The target is an SMI1/KNR4 family protein from Acinetobacter.

Target sequence: MNSILLNQIQNIESYWKFPISDTYQQILLEHIQECPMFEVEYFDEYEQEEIYICFYNCFDLIERNQTYQIQNFEANFLMVGQQGNLGYFISQHQHDLTLYQLDLGSLGSLPMQVLITDFRALFNI

Starting minibinder sequence: HPLTREEQIEAVELEIELRSPGFKIQAAILIELINEVYEAYKKAGGAGKEALARKLARLISDLIDFVVDFIERQEKARRKLRELKS

This is the structural model for those sequences.
């Protein structure tokens, strides 16, 4: 773990205006690290299919959220990954381990949907 | 309590209806950002220009993926709707 990664966590917190939970910080620092395309396979029981979620590393988070103007639509959420037009999000609440999903075209129109109640399962934690 | 067949139909119809204007809004945002980055790229030099070129390439890829995925998701939703109504 290096100071550059820790400094970037602070930059994300300043951008989002909420602290990064200890759980997600551990994921960014110890699992994703600097990987440019950290893909996780997940069986989506709603769609009855396997999907690949590409999680952003800490260096891409701010730019990815800015690209889609996430906080303009949902200030209390941070987009942490995507599969095509389907975004994956965490909430501002420190104890909420829920991974939310929403079609990016539905931002501001439909509420966030629960995908996984504990996203640690995706990282074997 | 699971949704009735009629409730499922309504949900899919709403999804199809709302996704199109949302797609247009987000596509316009991506296009505007691409234009902004391109203008900055033209003014930049050295390492800054190379970084902007990479950002531009990524944004163009984002737009292409966004369009392709929109088409695929709309077709999947329409197929689901046909199955529910059959």
């Amino acid at each position: 773990m290096n100071s550059i990664l820790l400094n970037q966590i602070q930059n994300i917190e300043s951008y989002w205006k909420f602290p990064i939970s200890d759980t997600y910080q551990q994921i960014l620092l110890e699992h994703i690290q600097e990987c440019p395309m950290f893909e996780v396979e997940y069986f989506d029981e709603y769609e009855q299919e396997e999907i690949y979620i590409c999680f952003y590393n800490c260096f891409d988070l701010i730019e990815r959220n800015q690209t889609y103007q996430i906080q303009n639509f949902e200030a209390n959420f941070l987009m942490v990954g995507q599969q095509g037009n389907l975004g994956y999000f965490i909430s501002q609440h420190q104890h909420d381990l829920t991974l939310y999903q929403l079609d990016l075209g539905s931002l501001g129109s439909l509420p966030m949907q629960v995908l996984i109640t504990d996203f640690r399962a995706l990282f074997n934690i | 309590h699971p949704l009735t067949r009629e409730e499922q139909i309504e949900a899919v119809e709403l999804e199809i209806e709302l996704r199109s204007p949302g797609f247009k809004i987000q596509a316009a945002i991506l296009i505007e950002l691409i234009n902004e980055v391109y203008e900055a790229y033209k003014k930049a030099g050295g390492a800054g220009k190379e970084a902007l070129a990479r950002k531009l390439a990524r944004l163009i890829s984002d737009l292409i993926d966004f369009v392709v995925d929109f088409i695929e998701r709309q077709e999947k939703a329409r197929r689901k709707l046909r199955e529910l109504k059959s």

Every structure here is a computed model of binder and target together, so every binding outcome is a prediction rather than a measurement.

## Mutant 1

We begin with Arg19His and Ile29Thr in the binder, a pair predicted to bind worse than the starting design. Originally, Arg19 forms a salt bridge with target Asp103, and Ile29 rests against target Gln69 and Phe73. The mutant cannot be placed reliably, so we cannot say which change matters. The starting design remains the parent, our best design so far.

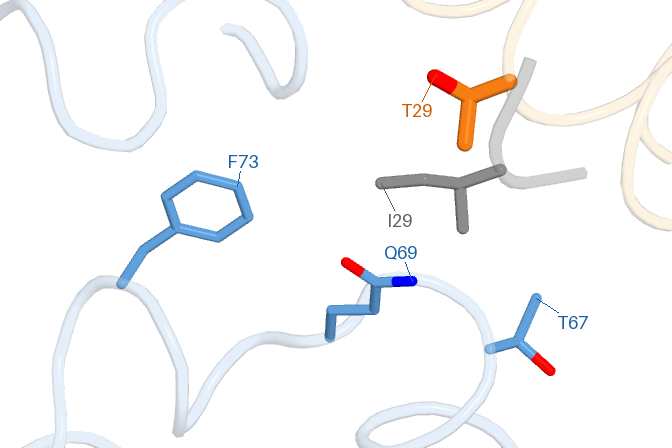
Ile29Thr, with the old side chain in gray, the new one in orange, and target Thr67, Gln69 and Phe73 in blue. Dashes in these pictures mark polar contacts in a single prediction; a bond that most other predictions lack is treated as absent in the text.

## Mutant 2

Lys80Arg is expected to leave affinity about where it is. The lysine only grazes target Tyr46, and the arginine finds no lasting partner, so this position seems to contribute little. We keep the lysine.

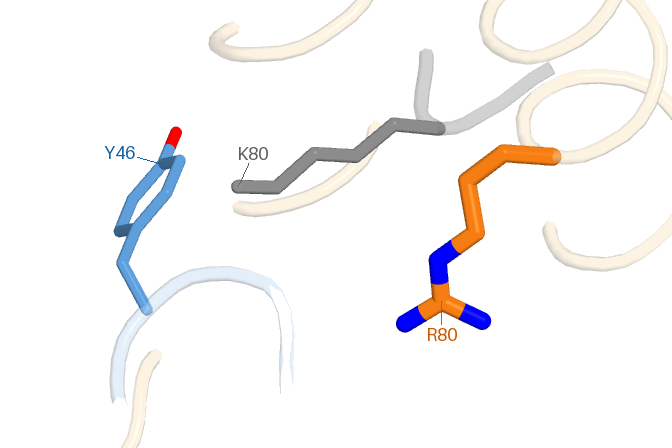
Lys80Arg, shown with target Tyr46.

## Mutant 3

Next comes Gln26Met, which is expected to enhance affinity. Glutamine hydrogen-bonds to the backbone of target Tyr68, whereas methionine lies against that residue. A flexible, nonpolar side chain probably suits this aromatic neighborhood better than an amide that must shed water to bind. This mutant becomes the parent.

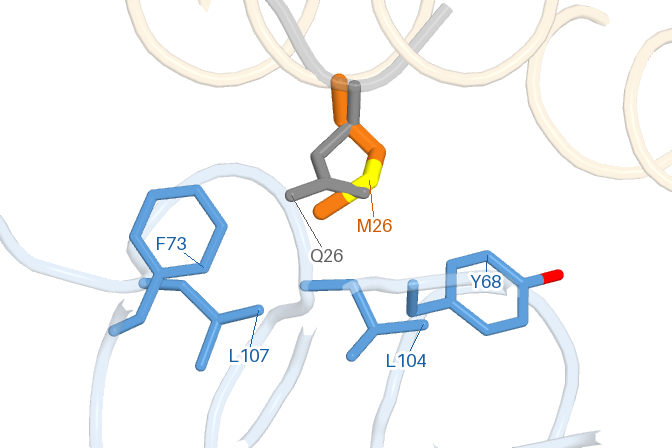
Gln26Met among target Tyr68, Phe73, Leu104 and Leu107.

## Mutant 4

With Asp62Phe, the design is predicted to bind far worse. The parent's aspartate makes a salt bridge with target Arg64, which phenylalanine cannot do. That loss is a plausible cause, though the mutant has no dependable bound arrangement for us to inspect.

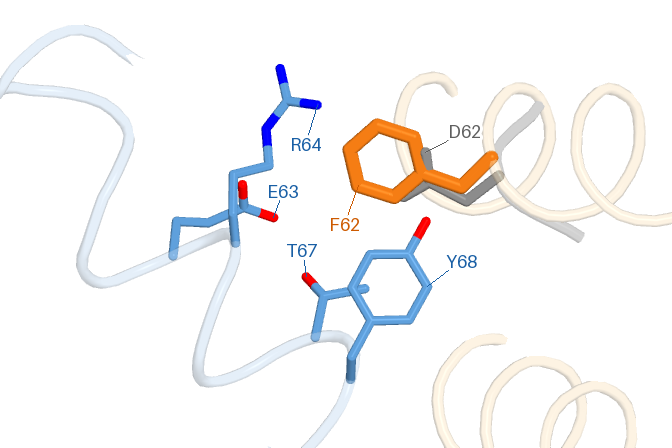
Asp62Phe beside target Glu63, Arg64, Thr67 and Tyr68.

## Mutant 5

Gly22Thr is expected to reduce affinity. Glycine just brushes target Gly105, while threonine hydrogen-bonds to that residue's backbone and presses against both it and target Ser106. Meanwhile, binder Arg19 stops resting against target Asp103. Despite the added contacts, a side chain here may crowd the target loop.

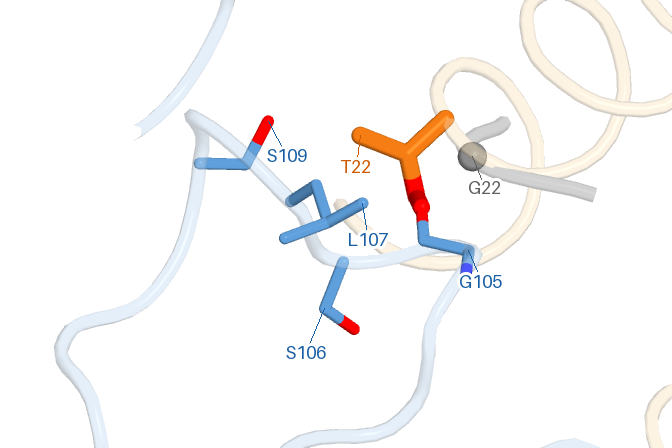
Gly22Thr with target Gly105, Ser106, Leu107 and Ser109.

## Mutant 6

Now we combine Met26Trp, Leu30His and Phe70Gln, and the mutant is predicted to bind much worse. In the parent, Met26 and Leu30 both lean on target Tyr68, and Phe70 skims target Asn85. No convincing complex emerges afterward. Extra bulk and polarity around Tyr68 could be responsible, but we cannot separate the changes.

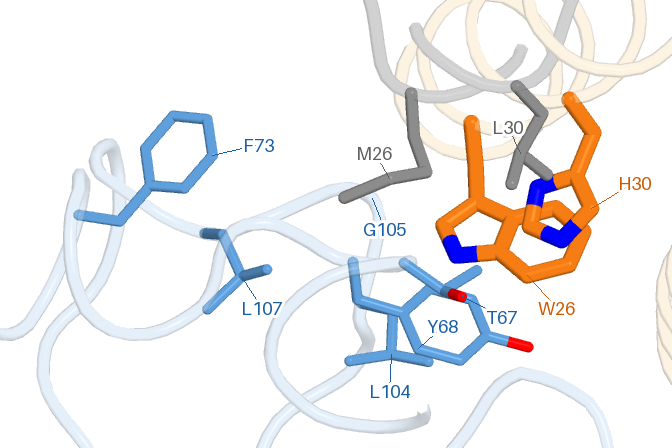
Met26Trp and Leu30His with target Thr67, Tyr68, Phe73, Leu104, Gly105 and Leu107.

## Mutant 7

Together, Ile29Thr, Asp62Lys and Lys76Gln are expected to reduce affinity sharply. The parent's Ile29 touches target Gln69 and Phe73, while its Asp62 and Lys76 form salt bridges with target Arg64 and Glu49, respectively. The mutant's placement is uncertain. Removing both charge pairs and putting a positive charge near Arg64 probably hurts, and the smaller, more polar Thr29 may too.

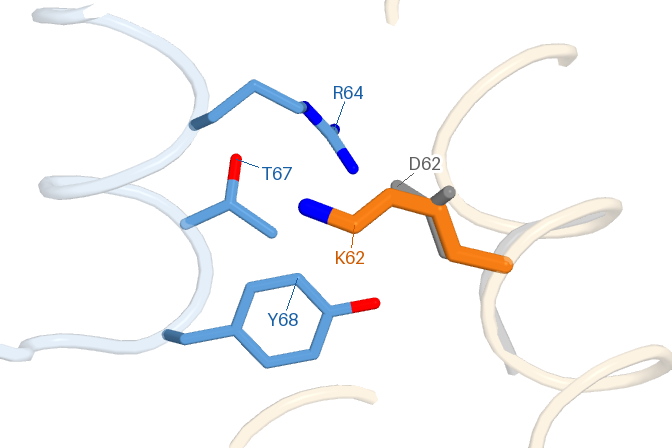
Asp62Lys, with the mutant laid onto the parent's pose, near target Arg64, Thr67 and Tyr68.

## Mutant 8

The Asp62Tyr mutant is predicted to bind worse. Tyrosine hydrogen-bonds to target Glu63 and Arg64 and lies against both, as well as Thr67. But the salt bridge to Arg64 is gone, as is one between binder Arg58 and target Asp60. Binder Leu18 and Arg19 also lose their packing against target Leu110 and Asp103. The new contacts apparently cannot repay those losses.

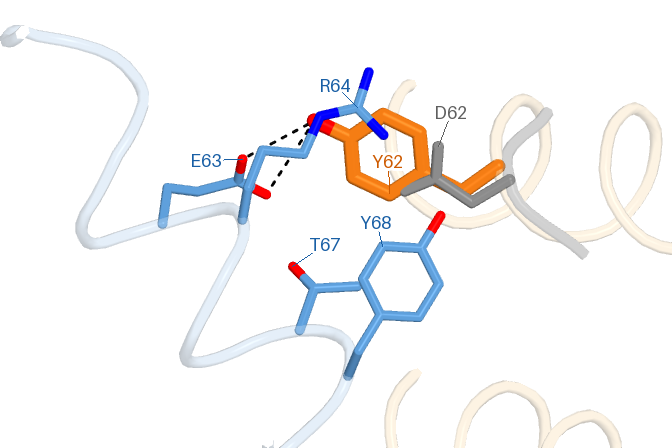
Asp62Tyr beside target Glu63, Arg64, Thr67 and Tyr68.

## Mutant 9

Ser20Ala with Ala27Glu is expected to enhance affinity. Neither position holds a consistent contact with the target, before or after, and binder Arg19 loses its packing against target Asp103. The contacts do not explain this gain. Both changes join Met26 in the new parent.

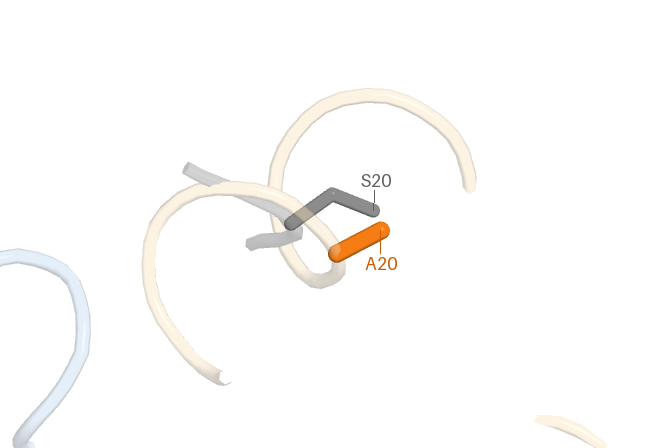
Ser20Ala, with no target residue close enough to be drawn.

## Mutant 10

Pairing Gly22Ser with Leu33Tyr gives a mutant predicted to bind worse. Where glycine hardly meets the target, serine sits against its Gly105 and Ser106 and hydrogen-bonds to the Gly105 backbone and Ser109. Tyrosine keeps the leucine's contact with target Thr67. Elsewhere, binder Arg58 loses its salt bridge to target Asp60, and binder Arg73 leaves target Leu86. The result echoes Gly22Thr, although either change could contribute.

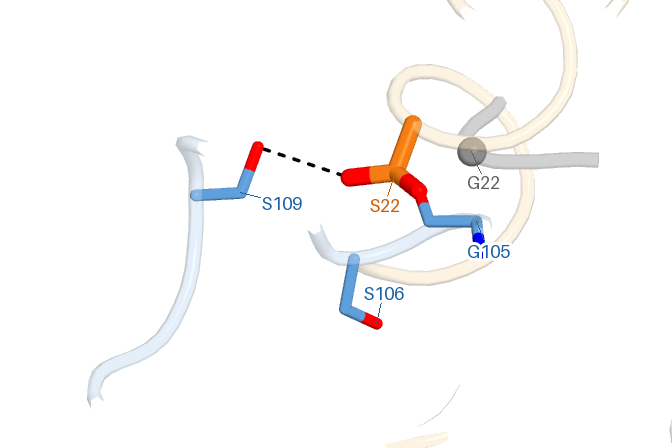
Gly22Ser with target Gly105, Ser106 and Ser109.

## Mutant 11

Asp62Ile, Phe70Asn and Lys76Arg are jointly expected to reduce affinity. Isoleucine trades the salt bridge with target Arg64 for contact with target Tyr68, and Arg76 fails to keep the lysine's bridge to target Glu49. Position 70 grazes target Asn85 either way. Binder Arg58 and Arg73 again lose target Asp60 and Leu86. Lost charge pairing is a reasonable explanation, without singling out one change.

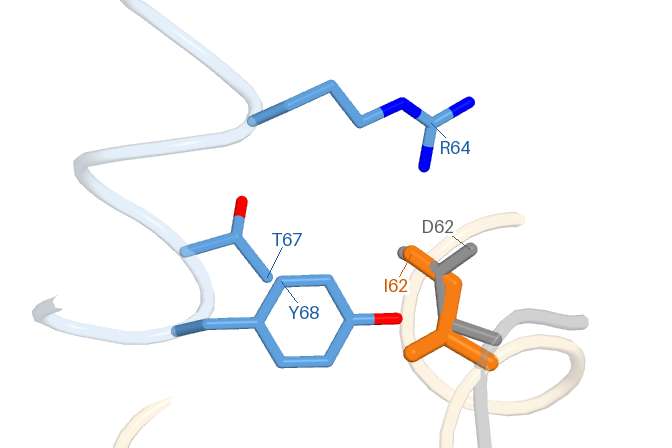
Asp62Ile near target Arg64, Thr67 and Tyr68.

## Mutant 12

Now take Pro21Ile, Phe66Asn and Asp69Ser, which together are predicted to bind far better. The parent's Phe66 lies against target Asn85 and Leu104, with a backbone hydrogen bond to Asn85; the smaller Asn66 simply hydrogen-bonds to Asn85. Binder Asp69 contacts target Gly84 and hydrogen-bonds to Asn85, whereas Ser69 rests against Asn85 and hydrogen-bonds to target Asp103. A neutral hydroxyl plausibly suits that acidic neighbor better.

Position 21 has no stable target contact in either design, yet its neighbors gain some. Binder Leu18 makes a backbone hydrogen bond to target Ser109, the backbones of binder Phe23 and target Gly105 hydrogen-bond, and binder Ile25 reaches target Phe73. The links from binder Arg58 to target Asp60 and binder Arg73 to target Leu86 disappear. The binder may be settling more snugly against the target loop, but no single change can take the credit. All three pass into the parent.

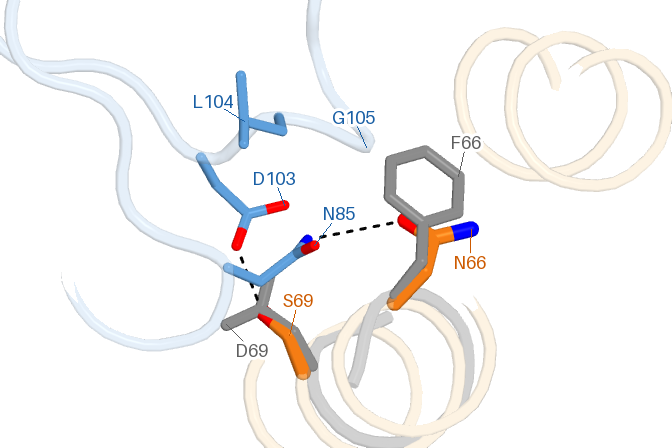
Phe66Asn and Asp69Ser, with the old binder laid onto the new pose, beside target Asn85, Asp103, Leu104 and Gly105.

## Mutant 13

On this parent, Asp62Trp is expected to reduce affinity greatly. Aspartate now both bridges to target Arg64 and hydrogen-bonds to target Tyr68 while nestling against it. Tryptophan touches target Tyr68 and Leu104 but makes neither polar link. Binder Leu30 also loses Tyr68, and binder Asp65 loses target Gly84, suggesting that the large ring disturbs its surroundings.

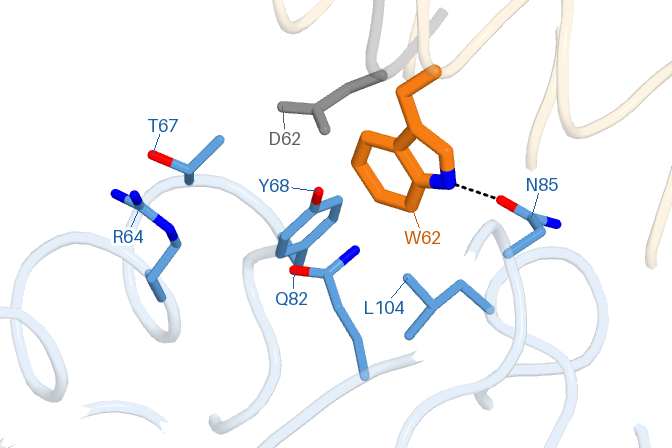
Asp62Trp among target Arg64, Thr67, Tyr68, Gln82, Asn85 and Leu104.

## Mutant 14

With Leu33Ser and Asn66Tyr, the design is predicted to bind worse. Serine gives up the leucine's contact with target Thr67. Tyrosine replaces the asparagine's hydrogen bond to target Asn85 with one to the target Gly105 backbone, and lies against Asn85 and Leu104. Binder Ser69 gains contacts with target Gly84 and Asn85, but binder Leu18 and Phe23 lose their backbone hydrogen bonds, and Leu18 leaves target Leu110. That exchange seems unfavorable, whichever change drives it.

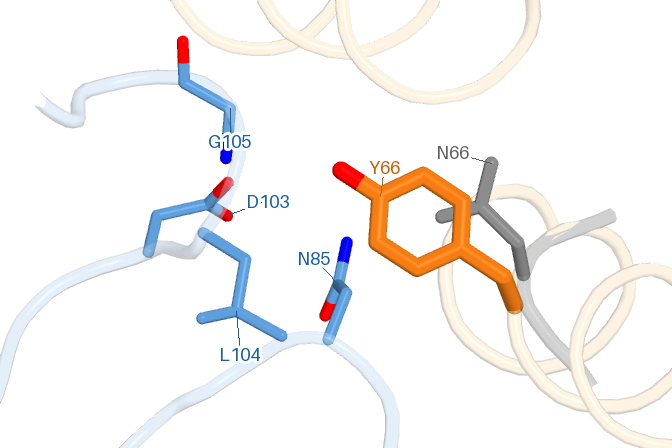
Asn66Tyr, with the old binder laid onto the new pose, beside target Asn85, Asp103, Leu104 and Gly105.

## Mutant 15

Arg73Lys is expected to enhance affinity. Arginine both rests against target Asp103 and forms a salt bridge with it, while lysine keeps the positive charge but shows only the packing. These contacts offer no clear reason for the improvement. We carry Lys73 forward.

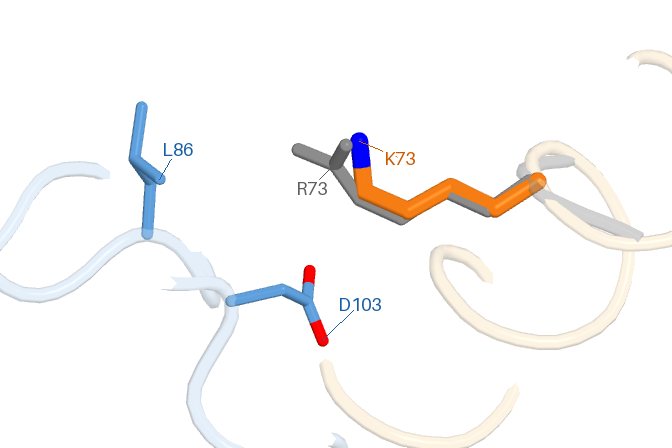
Arg73Lys with target Leu86 and Asp103.

## Mutant 16

The combination of Gly22Leu, Asp62Gln and Asp65Ala is predicted to bind far worse. In the parent, Gly22 brushes target Gly105 and Ser109, Asp62 engages target Arg64 and Tyr68, and Asp65 meets target Gly84. The mutant yields no trustworthy complex. Bulk at 22 and lost charge at 62 both fit earlier setbacks, while the effect of Ala65 is unknown.

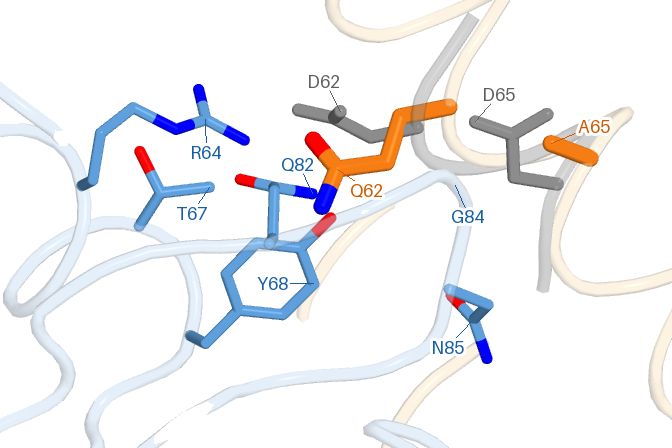
Asp62Gln and Asp65Ala, with the mutant laid onto the parent's pose, near target Arg64, Thr67, Tyr68, Gln82, Gly84 and Asn85.

## Mutant 17

Leu18Phe with Arg58Lys leaves predicted affinity essentially unchanged. Phenylalanine preserves the leucine's contacts with target Ser109 and Leu110, including the backbone hydrogen bond. Lysine, like arginine, sits against the similarly charged target Arg64, but drops a hydrogen bond to target Gln82. Binder Asn66 gains packing against target Asn85. These differences may be minor or may cancel, and we keep the parent.

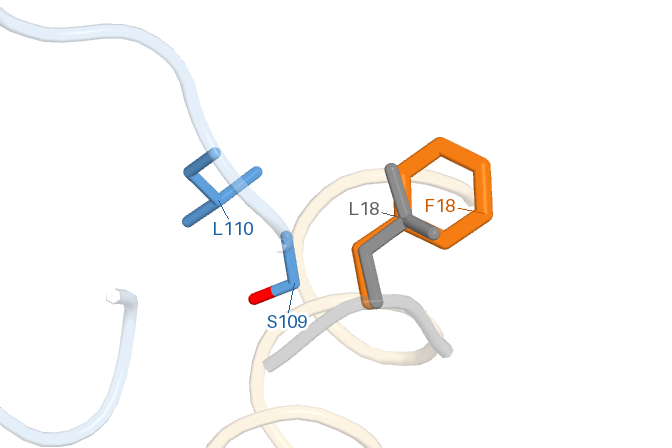
Leu18Phe beside target Ser109 and Leu110.

## Mutant 18

Ser69Asn and Lys80Arg are expected to reduce affinity. Asparagine, like serine, touches target Asn85 and hydrogen-bonds to target Asp103, while position 80 stays unengaged. Binder Arg19 gains a salt bridge to Asp103, but binder Lys73 loses contact with it. Since Lys80Arg was neutral on an earlier parent, the larger side chain at 69 is the likelier cause.

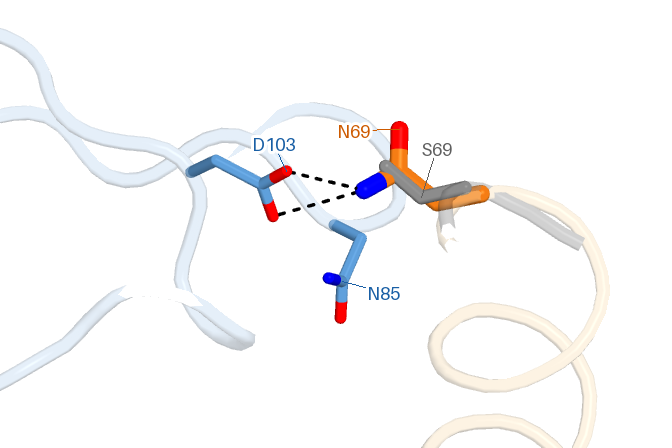
Ser69Asn with target Asn85 and Asp103.

## Mutant 19

The Gly22His mutant is predicted to bind much worse. Glycine only skims target Gly105 and Ser109, whereas histidine presses on Ser109. Binder Leu18 and Phe23 lose their backbone hydrogen bonds to this loop, and Leu18 parts from target Leu110. The ring probably holds the two backbones apart.

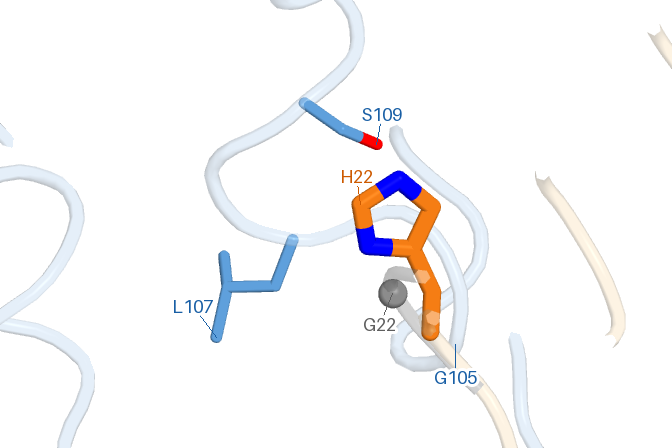
Gly22His near target Gly105, Leu107 and Ser109.

## What the target wants

The best design is mutant 15, predicted to bind far better than the start, with a confidently modeled interface. It carries Ser20Ala, Pro21Ile, Gln26Met, Ala27Glu, Phe66Asn, Asp69Ser and Arg73Lys.

Final sequence: HPLTREEQIEAVELEIELRAIGFKIMEAILIELINEVYEAYKKAGGAGKEALARKLARLISDLIDNVVSFIEKQEKARRKLRELKS

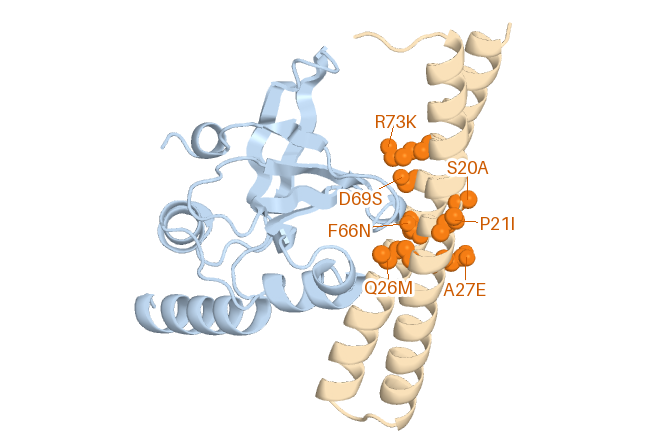
The whole final complex, with the target in pale blue, the binder in pale orange, and side chains that differ from the start as orange spheres.

On the binder's first helix, the predictions favor a nonpolar face: Ile25, Met26, Ile29, Leu30 and Leu33 cover the target patch around Thr67, Tyr68 and Phe73. They also favor glycine at 22, apparently leaving room for binder Leu18 and Phe23 to make backbone hydrogen bonds to target Ser109 and Gly105.

On the second helix, they favor polar partners, especially Asp62 for target Arg64 and Tyr68, flanked by binder Arg58 and Asp65. Compact, neutral Asn66 and Ser69, which arrived together with Ile21, join Lys73 in meeting the target's Asn85 and Asp103 region.

The predictions argue against adding a side chain at binder position 22 or replacing Asp62 with an aromatic or other nonacidic residue. Every mutant that does either is expected to bind worse, even when the new residue makes more contacts of its own.